User: Which surface does this 91-residue minibinder cover on its target, Group-specific protein from Bacillus?

Target, possibly a single domain: MDKIVTTHVGLVNGKVHIFQMSLEEFLDKVVAADGCFREGLIRFNDILINPEHIVSVQQVSSVRTRRPSRMIE

Starting binder: GYKEINIERINPKDKKSNLSRITVRIASKDPREDGERMKREAERALKGLGLGKVEISAEVEPFGIAVVRILSNMPLVALKRIFKVIDLFPQ

Co-folded model of the target and the binder:
Amino acid sequence: MDKIVTTHVGLVNGKVHIFQMSLEEFLDKVVAADGCFREGLIRFNDILINPEHIVSVQQVSSVRTRRPSRMIE
Amino acid sequence: GYKEINIERINPKDKKSNLSRITVRIASKDPREDGERMKREAERALKGLGLGKVEISAEVEPFGIAVVRILSNMPLVALKRIFKVIDLFPQ
């Protein structure tokens, strides 16, 4: 059984980065104890992210085959 | 199963604000019960943290999807407690 966990990170400029990690793993790196984003650039492989530019973070996980959204109308 | 967790900052330009909306969508055989149960567990998990106004709702979407929305100030301790609640579902 395949489990797919991805975290989609939305930035203020509209860009979206997709990482193969859990939401909690990502937030541990970018959020301080008070819940505010950390200052300074943080590296994720070949991408640098300014946590202060993050507006949304989304995790999607599935244990079964992915269904195309157009089949659910 | 399907699970989606989304966290949005409400005031992203205010660097001192941690006000956030967490939206959880889960596939469930009993979405009304799972949603209401998750809402109760989230309320319990956030009690006593001094977060100010906390709003939690549970709804059902088509195709067996429970939707729980949490609007609150989110220090890291609150986020971690909510993640633990979410991990209990589906059960």
């Amino acid at each position: 059984m395949d489990k797919i966990v991805t975290t989609h990170v939305g930035l203020v400029n509209g860009k979206v980065h997709i990482f193969q990690m859990s939401l909690e793993e990502f937030l541990d790196k970018v959020v301080a104890a008070d819940g505010c984003f950390r200052e300074g650039l943080i590296r994720f492989n070949d991408i640098l992210i300014n946590p202060e530019h993050i507006v949304s973070v989304q995790q999607v996980s599935s244990v079964r085959t992915r269904r195309p959204s157009r089949m659910i109308e | 199963g399907y699970k989606e967790i989304n966290i949005e900052r409400i005031n992203p330009k205010d660097k001192k604000s941690n006000l956030s909306r967490i939206t959880v969508r889960i596939a469930s055989k009993d979405p009304r019960e799972d949603g209401e149960r998750m809402k109760r567990e989230a309320e319990r998990a956030l009690k006593g943290l001094g977060l100010g106004k906390v709003e939690i709702s549970a709804e059902v979407e088509p195709f067996g999807i429970a939707v729980v929305r949490i609007l609150s100030n989110m220090p890291l301790v609150a986020l971690k407690r909510i993640f633990k609640v979410i991990d209990l579902f589906p059960q």

Reply: It covers a strand edge, a helix and nearby loops. The binder's first strand pairs with target V55 to S61, its second helix lies against target L23 to D28, and its loops reach target D34, G35 and E52. All structures and effects on binding here are computed predictions rather than measurements.

User: What does I7V do in the binder's first strand?

Reply: It ranks worse than the start. Valine keeps the backbone hydrogen bond to target V57 but loses isoleucine's contact with target L23, probably because it is too short to reach.

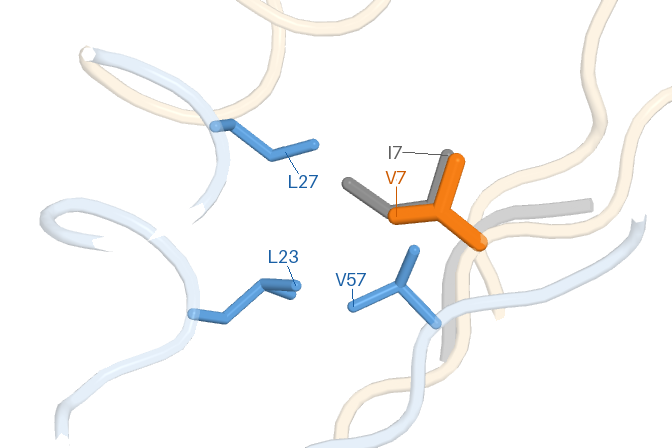
I7V, with the old side chain gray, the new one orange, and target L23, L27 and V57 blue. These views use one predicted model apiece and draw its polar contacts as dashes; a bond that most other predictions lack is treated as absent in the text.

User: And L76K, in the second helix?

Reply: The ranking hardly moves, so leucine stays. Lysine retains the contacts with target A33, touches V31, hydrogen-bonds to the D28 and V31 backbones and forms a salt bridge with D28. Binder K80 loses its salt bridge to target E24, which may offset those gains.

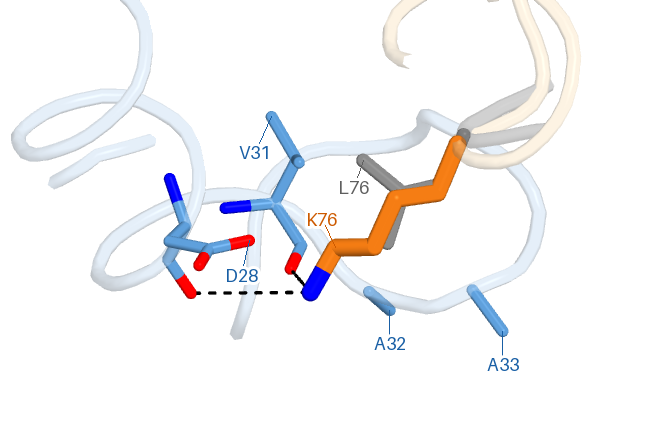
L76K beside target D28, V31, A32 and A33.

User: What about R9G, in the first strand?

Reply: The modelled interaction gets weaker. Backbone pairing with target V55 survives, but glycine has no side chain to lay against target F37 as arginine does. Binder K15 also loses its salt bridge to target E52.

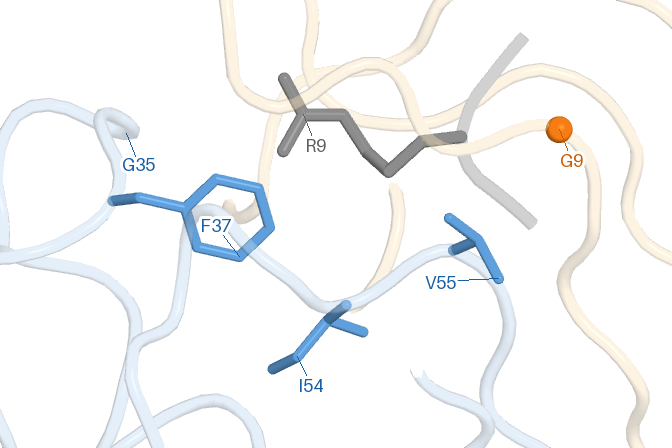
R9G with target G35, F37, I54 and V55.

User: How does G1S fare?

Reply: It ranks level with the start and is not kept. Either residue at the binder's tip bonds to target V63 through the backbone, which needs no particular side chain.

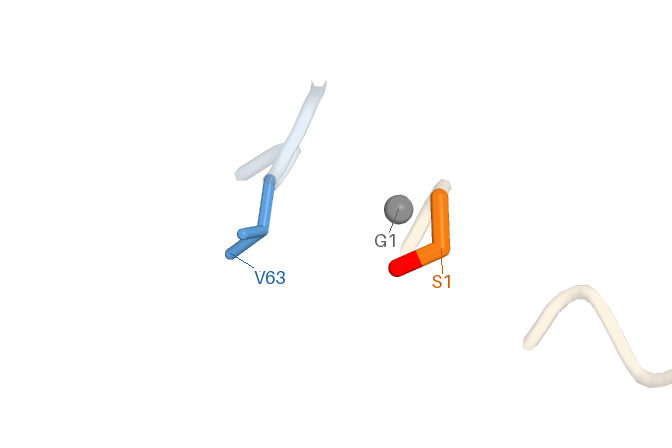
G1S next to target V63.

User: And R32K, in the first helix?

Reply: The ranking is about the same, and arginine stays. Both residues are positive, and neither makes lasting contact with the target.

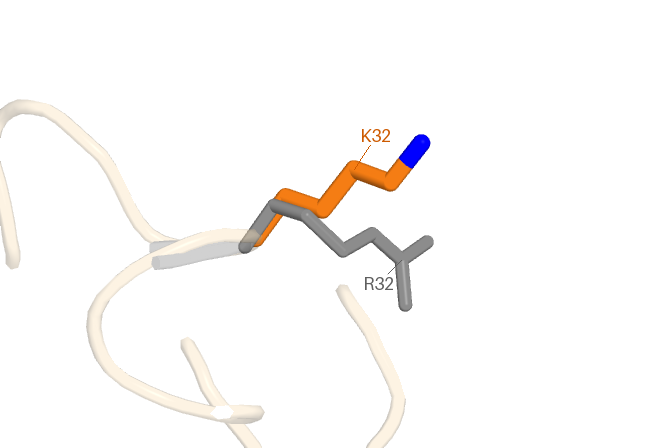
R32K, with no target residue near enough to show.

User: What happens with M74F, in the loop before the second helix?

Reply: It ranks better and becomes the best design so far. Methionine and phenylalanine both only graze target D34 and G35, so the contacts don't explain the gain. The more rigid ring might help shape the binder's loop.

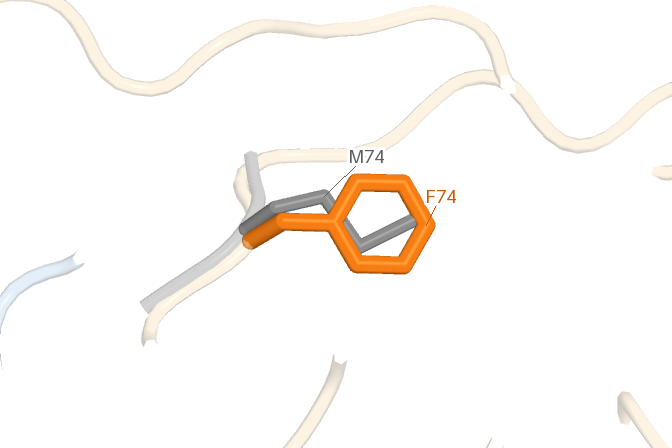
M74F, with no target residue close enough to draw.

User: From there, what does F74L do?

Reply: It weakens the modelled interaction, so phenylalanine stays. Leucine loses even the light touch on target D34 and G35, and binder N18 and P75 lose their contacts there too. Position 74 may therefore act through its surroundings.

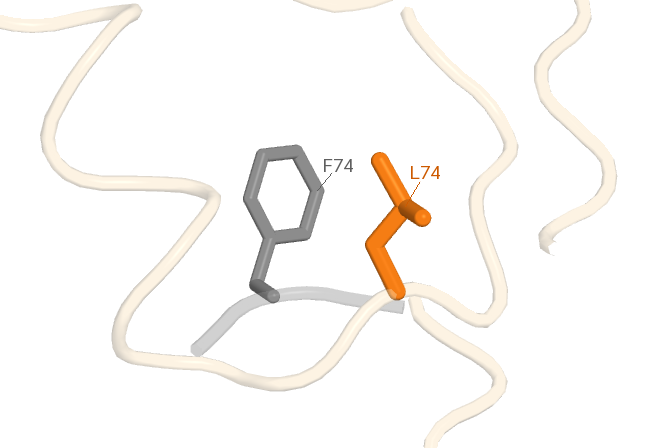
Close-up of F74L on the binder.

User: What about E4S, in the first strand?

Reply: This step makes little difference and is not carried forward. Serine gives up glutamate's packing against target Q58 but still hydrogen-bonds to it, which may be enough.

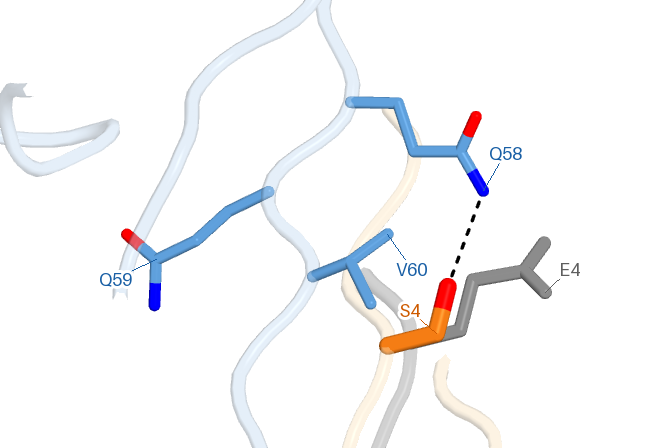
E4S with target Q58, Q59 and V60.

User: And P75A, beside F74?

Reply: It ranks far worse than the best design so far. Proline rests against target D34, while alanine has no lasting contact. Binder L76 loses its backbone bond to target A33, and binder N18 lets go of D34 and G35. Proline's constrained backbone plausibly holds this region in shape.

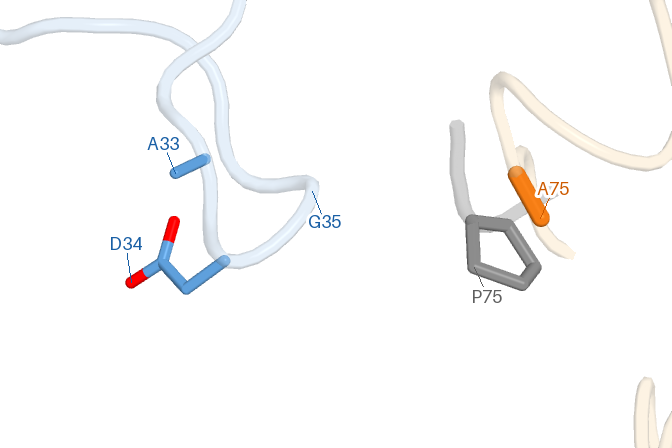
P75A beside target A33, D34 and G35.

User: How does E8N compare?

Reply: It ranks about the same, and glutamate stays. Either residue at this strand position only brushes target V55 and S56, so the charge seems to matter little.

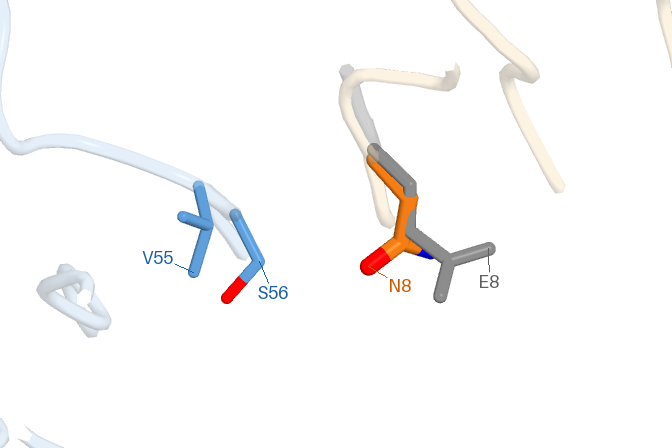
E8N near target V55 and S56.

User: What does K15E do, in the loop after that strand?

Reply: The modelled interaction gets far weaker. Lysine lies against target E52 and forms a salt bridge, whereas glutamate makes no sustained contact, probably because like charges repel. Other contacts shift too, with binder N18 and P75 leaving target D34.

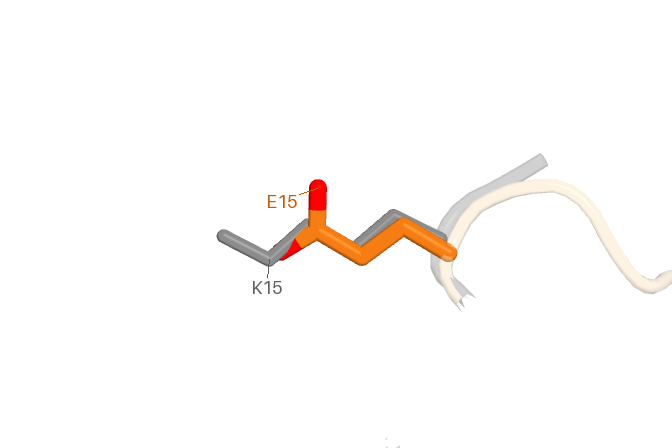
K15E, with the old binder overlaid on the new pose.

User: And R9V?

Reply: It ranks far worse. Valine preserves the backbone pairing with target V55 but loses arginine's contact with F37 and its hydrogen bond to the G35 backbone. Binder P12, K15 and N18 also lose contacts. Valine generally suits strands, so, as with glycine, lost reach is the likely problem.

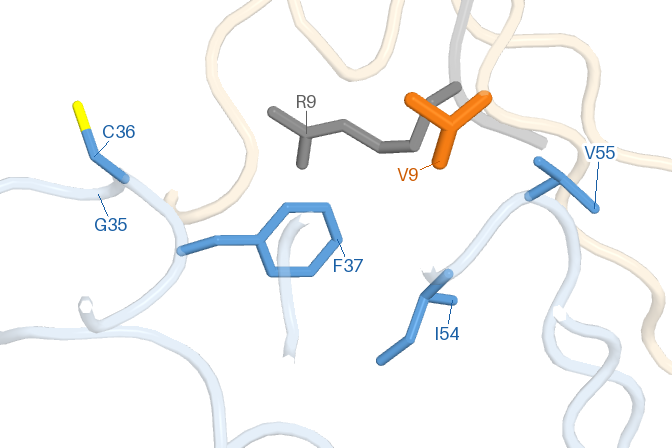
R9V with target G35, C36, F37, I54 and V55.

User: What does I7V do with F74 present?

Reply: It ranks worse here too. The backbone bond to target V57 remains and the L23 contact goes, this time with no other contact changes. That supports the idea that isoleucine's extra carbon matters.

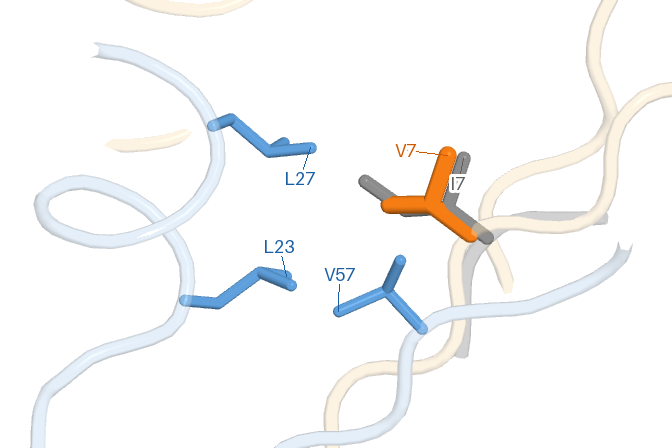
I7V beside target L23, L27 and V57.

User: And L76K with F74 present?

Reply: The modelled interaction gets stronger, making M74F/L76K the best design so far. Leucine engages only target A33. Lysine adds packing against V31, hydrogen bonds to the D28 and V31 backbones and a D28 salt bridge, despite sitting near positive target R38. Binder R9 gains bonds to the target backbone at E52 and I54, while binder K80 loses its salt bridges. Lysine makes much the same contacts without F74, so they alone don't explain the different outcome.

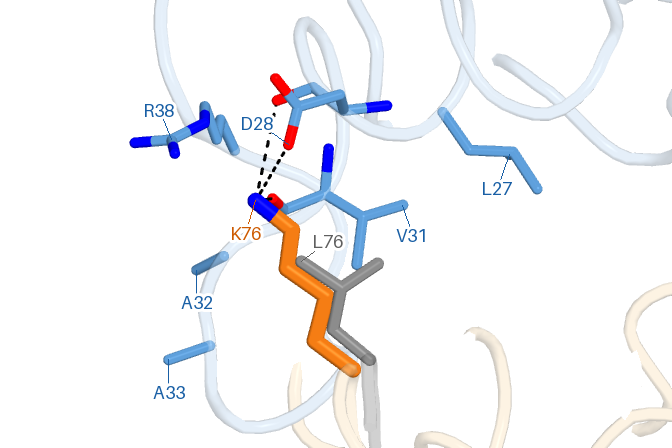
L76K among target L27, D28, V31, A33 and R38.

User: How does G1S fare on this design?

Reply: It ranks worse. Glycine now only skims target V63, and serine makes a backbone bond there, but binder R9 loses its bond to the target E52 backbone. That distant loss may contribute, though the link is unclear.

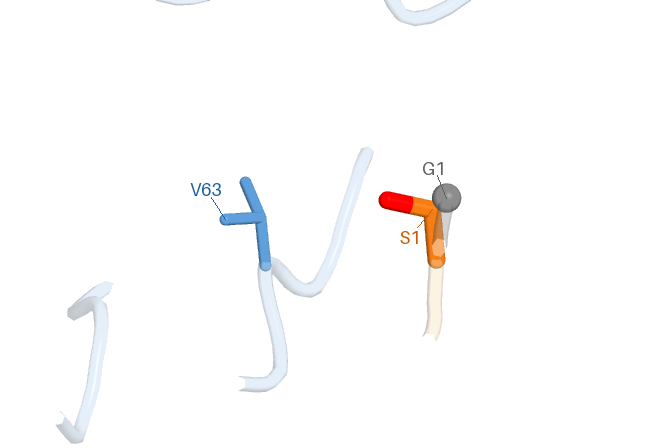
G1S beside target V63.

User: What about D87E, in the second helix?

Reply: The edit ranks worse. Neither residue has a persistent target contact, so the contacts offer no explanation.

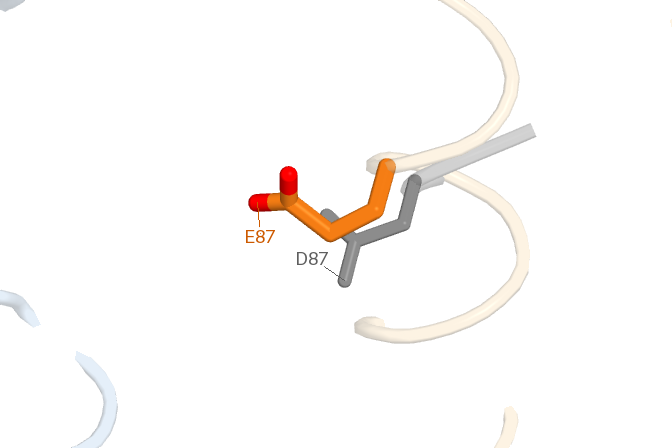
D87E, with no target residue near enough to show.

User: And K76M?

Reply: The modelled interaction becomes far weaker. Methionine keeps the packing against target V31 and A33 and the A33 backbone bond, but lacks the charged tip for lysine's salt bridge and other hydrogen bonds. Binder R9 also loses contacts, although binder K80 regains its bridge to target D28. A long nonpolar chain appears insufficient here.

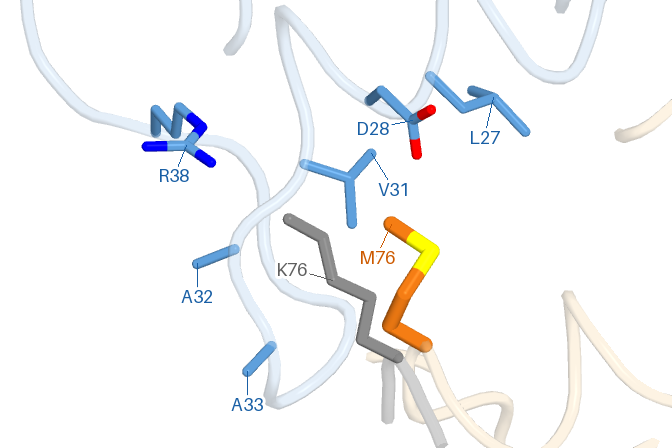
K76M among target L27, D28, V31, A33 and R38.

User: Which design is best overall, and what does this target want?

Reply: The best carries M74F/L76K. It ranks far better than the start, and its interface is predicted with confidence.

Its sequence: GYKEINIERINPKDKKSNLSRITVRIASKDPREDGERMKREAERALKGLGLGKVEISAEVEPFGIAVVRILSNFPKVALKRIFKVIDLFPQ

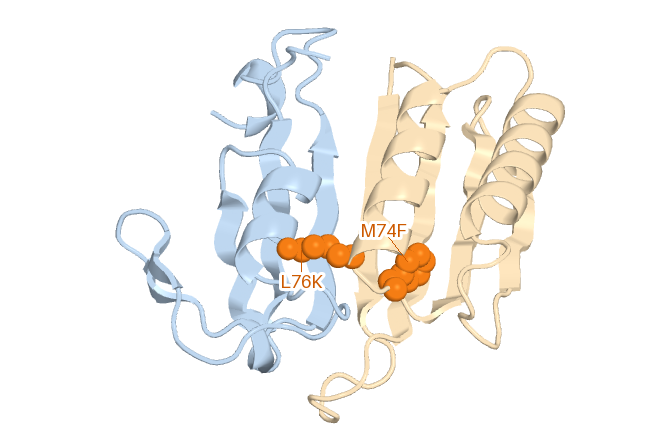
The final complex, with the target pale blue, the binder pale orange and the M74F/L76K side chains as orange spheres.

The predictions favor a binder strand paired with the target's strand edge, with side chains long enough to reach beyond it: isoleucine at 7 for target L23, and arginine at 9 for target F37 and nearby backbone. Binder I5 and F83 also cover L23, though no step tests them.

Around the target's A33 to G35 loop, they favor phenylalanine at binder position 74, proline at 75 and, alongside F74, lysine at 76 to reach target D28. Lysine is also preferred over glutamate at binder position 15, facing target E52.

Binder positions 4, 8 and 32 tolerate the polar replacements tried, while G1 and D87 are best retained. The predictions argue against shortening 7 or 9, placing a negative charge at 15, or using leucine at 74, alanine at 75 or methionine at 76.